# Designing a minibinder against an NADPH-dependent FMN reductase-like protein

The target is an NADPH-dependent FMN reductase-like domain-containing protein from Eubacteriales.

Target sequence: MKLVFLIGSQREGSLNKLLAKEIEKEFDDYDIVEYYPNDFKMFNGDLEKPEESWIKEIRENIREAEGVIIASPEYNYSVPGTVKNMIDWLSRPNEEGKYLIGGKNFALVGVTMGLDGTRLAQKELIAILHQLRANIDASNFIAVPFADVEGKFIQENKERIKNFADKFKKFIAK

Starting binder sequence: GISEEIKEEIRELAEQARDAWFEYKESGDEAERERGMRIFEEIEKLANKNYNEEQFIFLADELFELRQQR

The predicted pose of the binder on its target:
Amino acid sequence: MKLVFLIGSQREGSLNKLLAKEIEKEFDDYDIVEYYPNDFKMFNGDLEKPEESWIKEIRENIREAEGVIIASPEYNYSVPGTVKNMIDWLSRPNEEGKYLIGGKNFALVGVTMGLDGTRLAQKELIAILHQLRANIDASNFIAVPFADVEGKFIQENKERIKNFADKFKKFIAK
Amino acid sequence: GISEEIKEEIRELAEQARDAWFEYKESGDEAERERGMRIFEEIEKLANKNYNEEQFIFLADELFELRQQR
Repeated sequence: MKLVFLIGSQREGSLNKLLAKEIEKEFDDYDIVEYYPNDFKMFNGDLEKPEESWIKEIRENIREAEGVIIASPEYNYSVPGTVKNMIDWLSRPNEEGKYLIGGKNFALVGVTMGLDGTRLAQKELIAILHQLRANIDASNFIAVPFADVEGKFIQENKERIKNFADKFKKFIAK
Repeated sequence: GISEEIKEEIRELAEQARDAWFEYKESGDEAERERGMRIFEEIEKLANKNYNEEQFIFLADELFELRQQR
């Protein structure tokens, strides 16, 4: 069984990357595939055909996956442009006209040092994913506010991470 | 929908979380960070463990507005 993580921050010190890595530990019976902003070219409709190997590989891994977890930071009270760019690519049909996101299981996670724990970015992503007909359980999410830079938030949220993963496994199994 | 009673309770707790956040930003006091985290735990308990999309959106919007009212 396969899961794909879309991690919305490239840098090594990212709190959202740290959160994603800790969530992955709850899925040790799954093959984990990670993608980052730099794995995607800037979307341009001229690049859709012929389908380039980098996006073909990403689409195939997501097609094979039981679910997709998006770990996104929040920039300017919103989804980062780099995360939106991932979705712009993944929303497009492949060369065979097949759509990827419709019916695919998604979940959203995020962490900030600030007040809202990426809730505004997640609000936008929920709306986008609904429009694209993704399967999402909006009651199962992670939105951690007040995170420290040293990563103490991981231990502070261990039970929440485990519960999120357990619920997502049940959601996928439907 | 969320009852007006639950919305009012969420608003009150969200105000307390915002206050804890400003105190934490200003002072670096770990106790304020911990207070803020406990307030969010309380909001989640209040909103029922079957938290739904409407409750999520309501909280997100409240926190955005409260951040603007410093």

All structures and effects described here are computed predictions, and none has been checked in the laboratory.

## Step 1: Gly36 to Met

The starting design is the first template, the best design so far, on which each swap is made. Its Gly36, in helix 2, just grazes the target's Phe146 and becomes Met.

Predicted binding is sharply reduced, and the swap is dropped. The variant has no reliable placement on the target. Glycine has no side chain, so methionine probably intrudes on space that Phe146 needs.

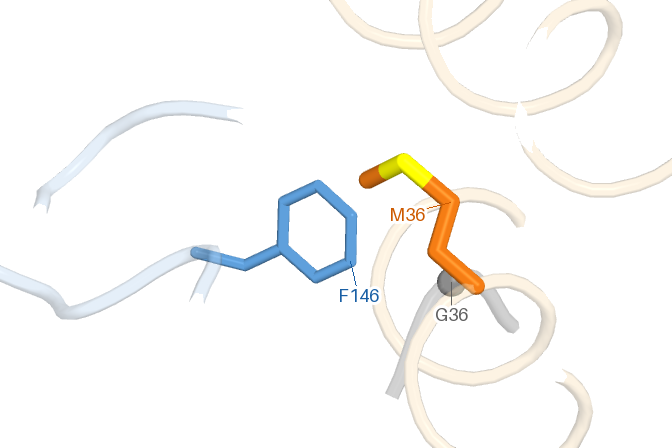
Gly36 to Met near the target's Phe146, with the old residue in gray, the new one in orange and target residues in blue. In every panel, a dashed line is a polar contact in that particular model; the text goes by what most predictions agree on, which may be fewer bonds.

## Step 2: Asp61 to Gln

Asp61, in binder helix 3, forms a salt bridge with the target's Lys123. Glutamine takes its place.

This is expected to reduce affinity, so Asp61 stays. Gln61 finds no lasting partner, although binder Tyr51 gains a contact with target Ala138. A neutral amide apparently cannot stand in for a negative charge opposite the lysine.

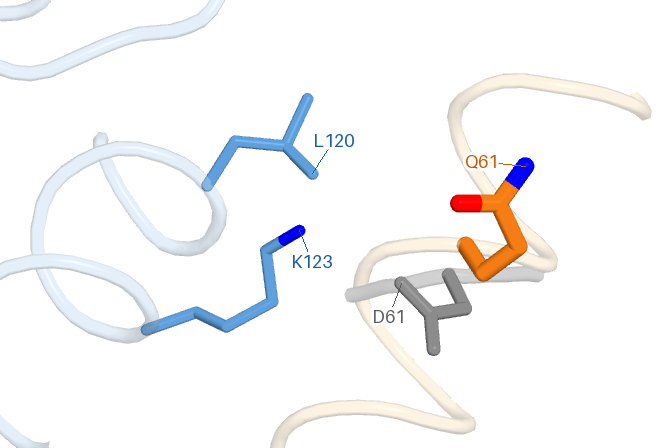
Asp61 to Gln, with the target's Leu120 and Lys123.

## Step 3: Phe40 to Ala

The binder's Phe40, in helix 2, rests against target Leu115, Arg119, Pro145 and Phe146. Here it is cut back to Ala.

Predicted binding is reduced, and the template keeps Phe40. How the variant would dock is uncertain. A methyl group likely leaves uncovered much of the greasy patch that the ring spans.

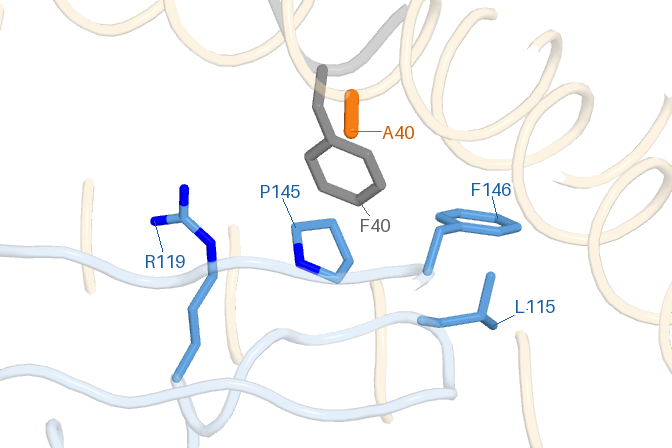
Phe40 to Ala amid the target's Leu115, Arg119, Pro145 and Phe146.

## Step 4: Trp21 to His, Phe40 to Glu and Arg67 to Tyr

Three binder swaps come together. Trp21, in helix 1, lies on target Gly114, Leu115 and Phe146 and becomes His. Phe40, on the patch just described, becomes Glu. Arg67, in helix 3, touches target Tyr77, pairs with Asp116 and becomes Tyr.

The combination is expected to reduce affinity and is discarded. No trustworthy bound arrangement emerges. Putting a charge on a largely nonpolar patch is a plausible cause, but the swaps cannot be judged separately.

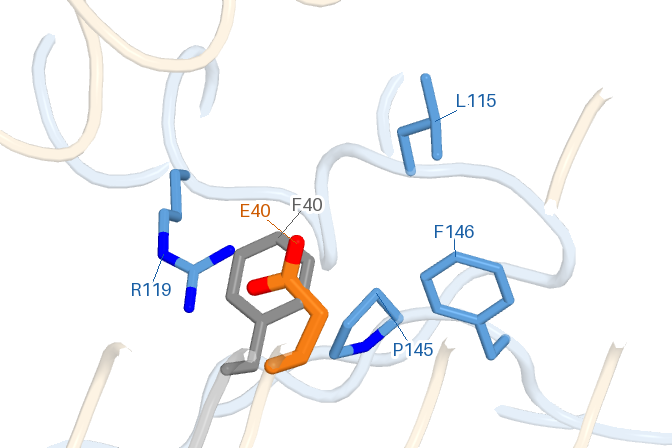
Phe40 to Glu, with the target's Leu115, Arg119, Pro145 and Phe146.

## Step 5: Asn48 to Asp

Asn48, in binder helix 2, has no persistent contact with the target. Changing it to Asp keeps the shape and adds a negative charge.

Predicted binding is improved, and Asp48 enters the template. It has no steady partner either, so contacts do not explain the gain. Longer-range attraction to the target's basic residues is one possibility.

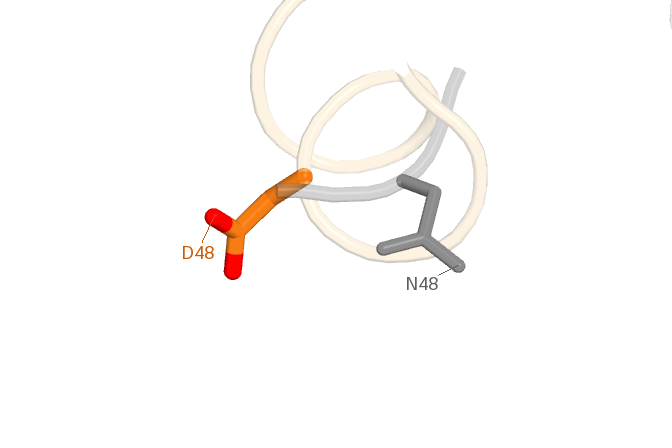
Asn48 to Asp, with no target residue near enough to be drawn.

## Step 6: Glu53 to Val

In binder helix 3, Glu53 leans on target Ile126, His130 and Ala138 and hydrogen-bonds to His130. It is replaced by Val.

The swap is expected to reduce affinity and is not kept. Val53 still meets Ile126 and Ala138 but loses His130 entirely. The site seems to need both the reach and the polar tip of glutamate.

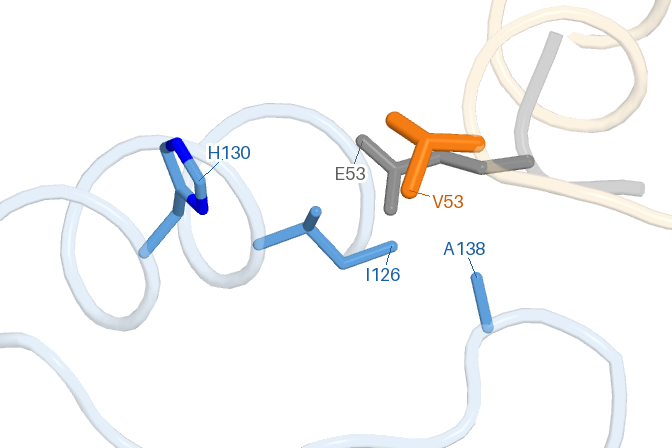
Glu53 to Val beside the target's Ile126, His130 and Ala138.

## Step 7: Ala47 to Leu and Tyr51 to Gly

Binder Ala47, in helix 2, makes no regular target contact and becomes Leu. Tyr51, in the following loop, lies against target Ser139 and Phe141 and becomes Gly.

Together they are expected to enhance affinity, and both are carried forward. Leu47 stays clear of the target, while the backbone of Gly51 hydrogen-bonds to Ser139. Binder Leu63 loses its contact with target Asp116. Glycine may let the loop settle closer, or leucine may steady the binder's fold, but neither is tested alone.

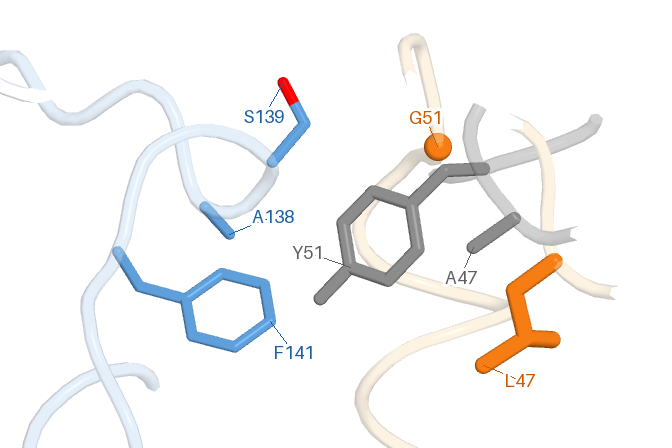
Tyr51 to Gly and Ala47 to Leu, with the target's Ala138, Ser139 and Phe141.

## Step 8: Arg67 to Glu

The binder's Arg67 touches target Tyr77 and forms a salt bridge with Asp116. Glutamate reverses its charge.

Predicted binding is essentially unchanged, and the template retains Arg67. Glu67 still lies against Tyr77, and binder Leu63 regains contact with Asp116. The salt bridge appears to be worth little, or its loss is offset by that packing.

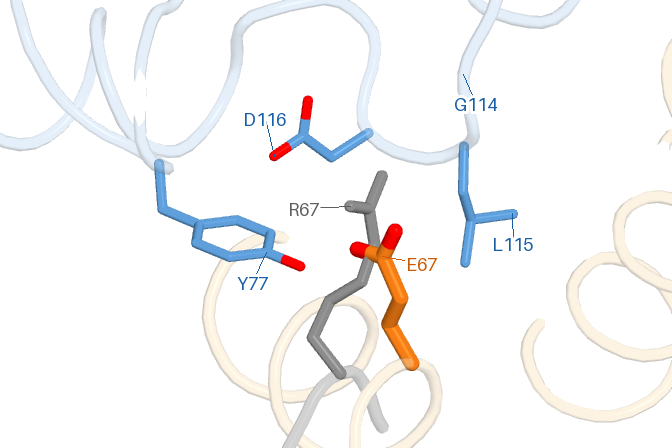
Arg67 to Glu near the target's Tyr77, Gly114, Leu115 and Asp116.

## Step 9: Arg33 to Trp

Arg33, in binder helix 2, hydrogen-bonds to the backbone of target Phe146, lies against Phe146 and Asp148, and pairs with Glu156. It also sits near the like-charged Lys152 of the target. It becomes Trp.

A large reduction in affinity is expected, so Arg33 remains. The variant cannot be placed with confidence. The likely cost is the loss of arginine's guanidinium group, which serves a backbone oxygen and an acidic side chain at once.

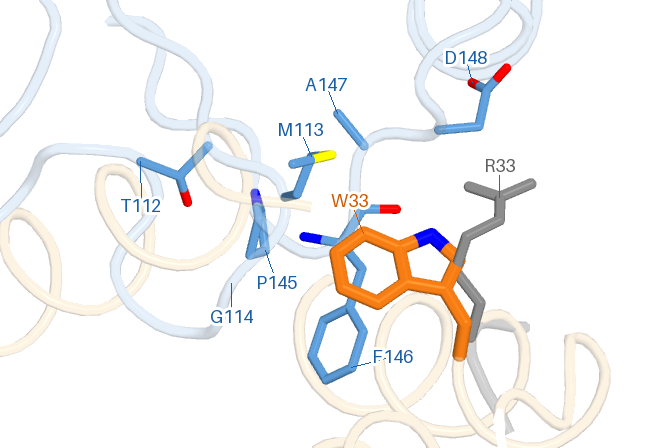
Arg33 to Trp, laid onto the earlier design's pose, with target residues including Pro145, Phe146 and Asp148.

## Step 10: Phe56 to Lys

Binder Phe56, in helix 3, nestles among target Arg119, Gln122, Lys123, Ile126 and Phe141. Lysine replaces it.

With this swap, predicted binding is reduced, and the template stays as it is. Lys56 hydrogen-bonds to Gln122 and still touches Ile126 and Phe141, but loses Arg119 and Lys123. Those positive residues probably repel it, and a thin chain fills the site less well than a ring.

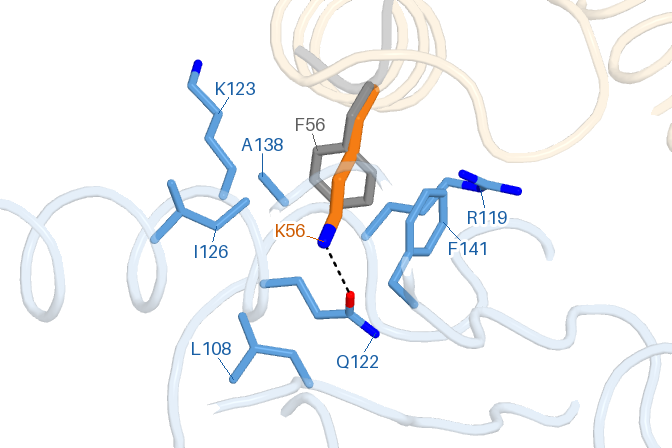
Phe56 to Lys among target residues including Arg119, Gln122, Lys123, Ile126 and Phe141.

## Step 11: Glu44 to Asn

Glu44, in binder helix 2, forms a salt bridge with the target's Arg160. It becomes the shorter, neutral Asn.

The change is expected to enhance affinity and joins the template. Asn44 rests on Arg160, and the salt bridge passes to binder Asp48, one helical turn away. Binder Phe56 loses touch with target Lys123. Removing a competing acid may free the arginine for Asp48, which shows why neighboring charges should be considered together.

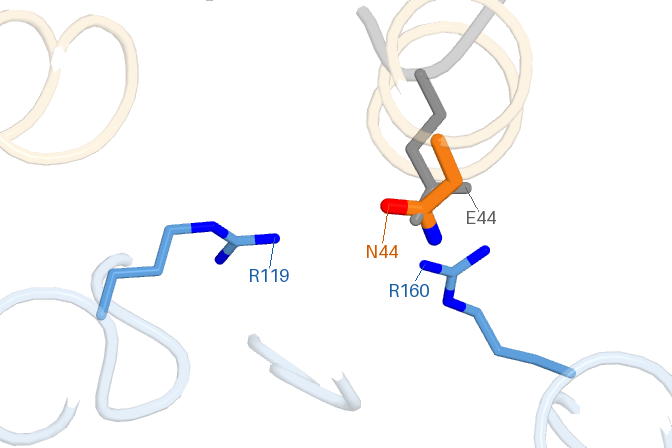
Glu44 to Asn, with the target's Arg119 and Arg160.

## Step 12: Arg33 to Leu and Asn52 to Gln

Binder Arg33, bonded to target Glu156 and the Phe146 backbone, becomes Leu. Asn52, a binder loop residue with no steady target contact, becomes Gln.

Predicted binding is greatly reduced, and neither swap is kept. Again there is no dependable docking position. Gln52 may contribute, but the resemblance to step 9 points toward the loss of arginine's polar bonds.

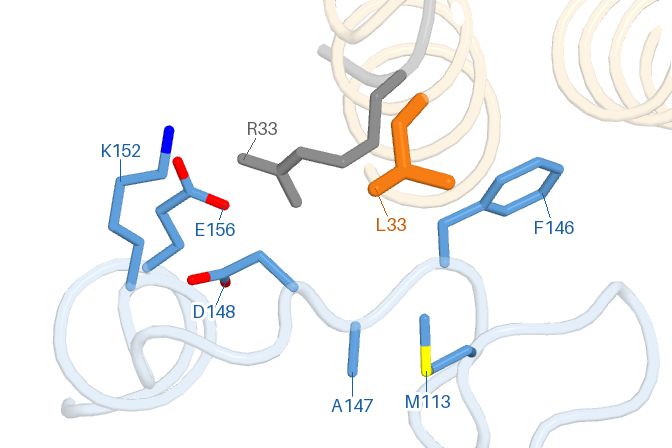
Arg33 to Leu near target residues including Phe146, Asp148, Lys152 and Glu156.

## Step 13: Trp21 to Tyr, Met37 to Val and Arg67 to Glu

Binder Trp21, now touching target Met113, Gly114, Leu115 and Phe146, becomes Tyr. Met37, in helix 2 against target Phe146 and Glu156, becomes Val. Arg67, beside target Tyr77 and paired with Asp116, becomes Glu.

Predicted binding is improved, and all three pass into the template. Tyr21 keeps tryptophan's partners except Met113, Val37 keeps Glu156, and Glu67 keeps Tyr77. Binder Ala20, Arg33 and Leu63 gain contacts with target Phe146, Asp148 and Asp116, respectively.

Smaller side chains may let the binder close more snugly around Phe146. Glu67 alone made little difference on an earlier template, which suggests, without proving, that the gain comes from one or both of the other swaps.

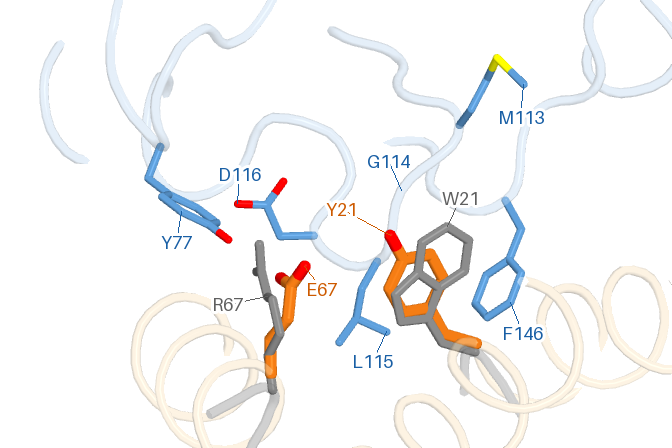
Trp21 to Tyr and Arg67 to Glu, with target residues including Tyr77, Gly114, Leu115, Asp116 and Phe146.

## Step 14: Phe40 to Met and Leu59 to Asn

Binder Phe40, spanning target Leu115, Arg119, Pro145 and Phe146, becomes Met. Leu59, in helix 3 against target Arg119, becomes Asn.

The pair is expected to reduce affinity substantially and is set aside. The binder shifts on the target: Met40 holds only Pro145 and Phe146, and Asn59 merely brushes Leu120. Binder Ala20, Val37 and Asn44 lose their former partners, though Ala17 reaches target Phe146 and Asn44 hydrogen-bonds to Arg119. Binder Glu30 also nears the like-charged target Glu156. Both swaps remove packing against Arg119, which may unseat the binder, but their shares are unknown.

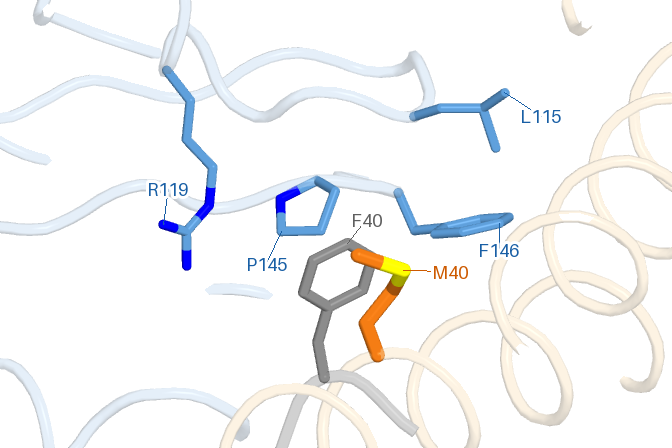
Phe40 to Met, with the target's Leu115, Arg119, Pro145 and Phe146.

## Step 15: Asn52 to Asp

In the binder's loop, Asn52 now skims the target's Ser139. It becomes Asp.

Predicted binding is about the same, so the template keeps Asn52. Asp52 has the same glancing contact, probably too marginal for its charge to matter.

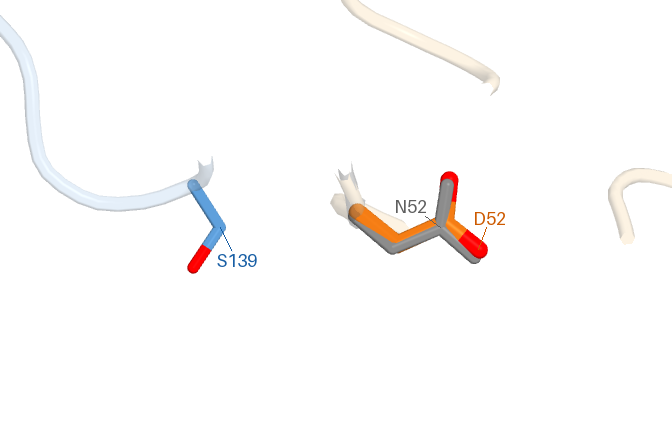
Asn52 to Asp beside the target's Ser139.

## Step 16: Phe64 to Tyr

Phe64, in binder helix 3, sits against target Tyr77 and Leu120. Tyrosine adds a hydroxyl to its ring.

No appreciable change in affinity is expected, and Phe64 stays. Tyr64 keeps the same partners, while binder Phe56 picks up target Ala143. The ring seems to do the work, with the hydroxyl simply tolerated.

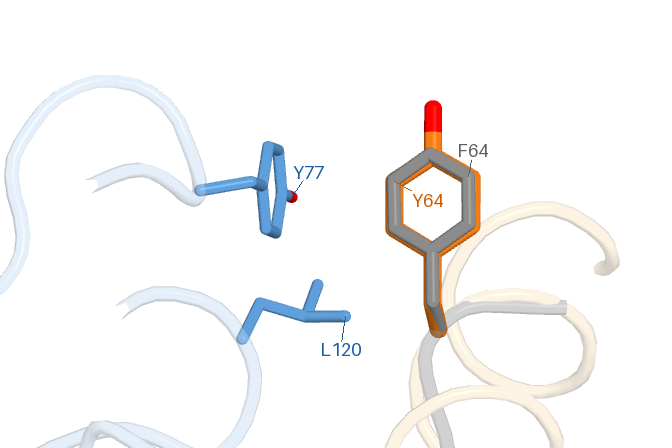
Phe64 to Tyr against the target's Tyr77 and Leu120.

## Step 17: Ala60 to Trp

The small Ala60, in binder helix 3, lies against the target's Arg119. It becomes Trp.

Predicted binding is strongly reduced, and the swap is dropped. Trp60 touches Asp116 as well as Arg119, but binder Ala20 loses target Phe146, and binder Glu53 loses Ile126 and its hydrogen bond to His130. The bulky ring probably acts as a wedge, gaining local contact while loosening distant ones.

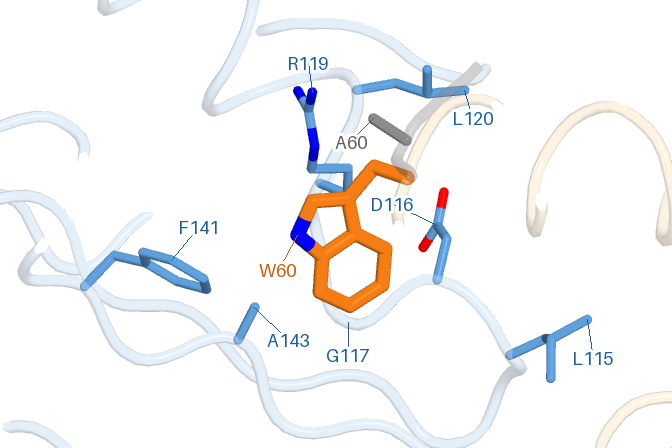
Ala60 to Trp among target residues including Leu115, Asp116, Arg119 and Leu120.

## Step 18: Lys7 to Glu

Lys7, in binder helix 1, has no lasting contact with the target. It becomes the oppositely charged Glu.

This leaves predicted binding effectively unchanged, and the template retains Lys7. Glu7 also finds no partner, as expected of a position away from the interface.

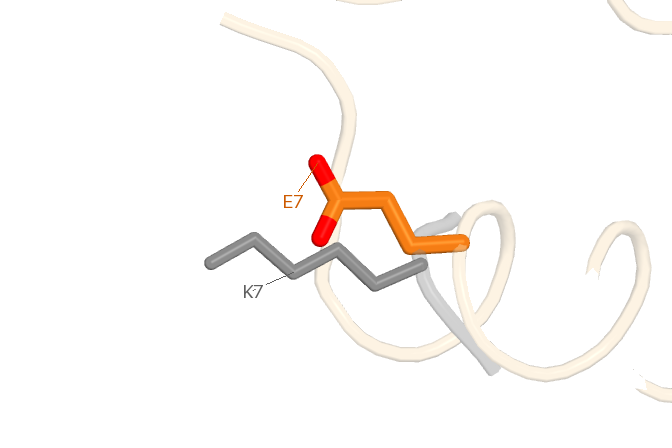
Lys7 to Glu, with no target residue close enough to be shown.

## The resulting design

The best design is the template from step 13, carrying Tyr21, Val37, Asn44, Leu47, Asp48, Gly51 and Glu67. Its predicted binding is greatly improved over the start, and its interface is modelled with confidence.

Final binder sequence: GISEEIKEEIRELAEQARDAYFEYKESGDEAERERGVRIFEEINKLLDKNGNEEQFIFLADELFELEQQR

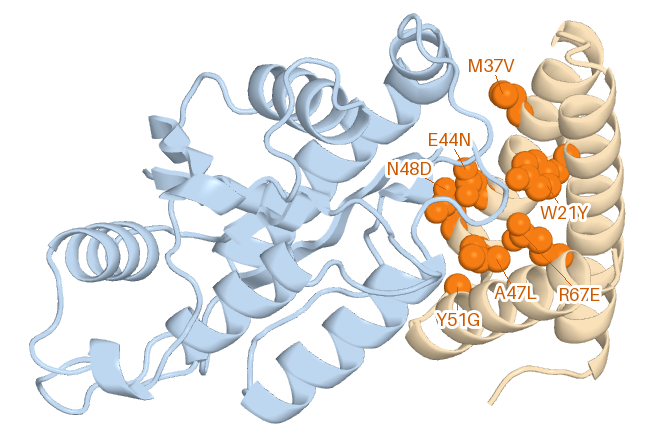
The whole final complex, with the target in pale blue, the binder in pale orange and side chains that differ from the start as orange spheres.

## What this target wants from a binder

The predictions favor aromatic rings on the target's nonpolar patches: binder Phe40 over Leu115, Pro145 and Phe146, and Phe56 between Arg119, Ile126 and Phe141. Binder Tyr21 adds cover on the target's Gly114, Leu115 and Phe146, and either Phe or Tyr at position 64 suits target Tyr77 and Leu120.

They also favor specific polar partners: binder Arg33 for target Glu156 and the Phe146 backbone, Glu53 for His130, and Asp61 for Lys123. Target Arg160 is better served by binder Asp48 with a neutral Asn44 than with a second acid there. Binder positions 7 and 67 tolerate either charge, and position 52 accepts Asn or Asp.

Finally, the predictions favor keeping binder positions 36 and 60 small. The changes to avoid are adding bulk at those close approaches, shrinking or charging the rings at 40 and 56, and trading Arg33 for a hydrophobic side chain.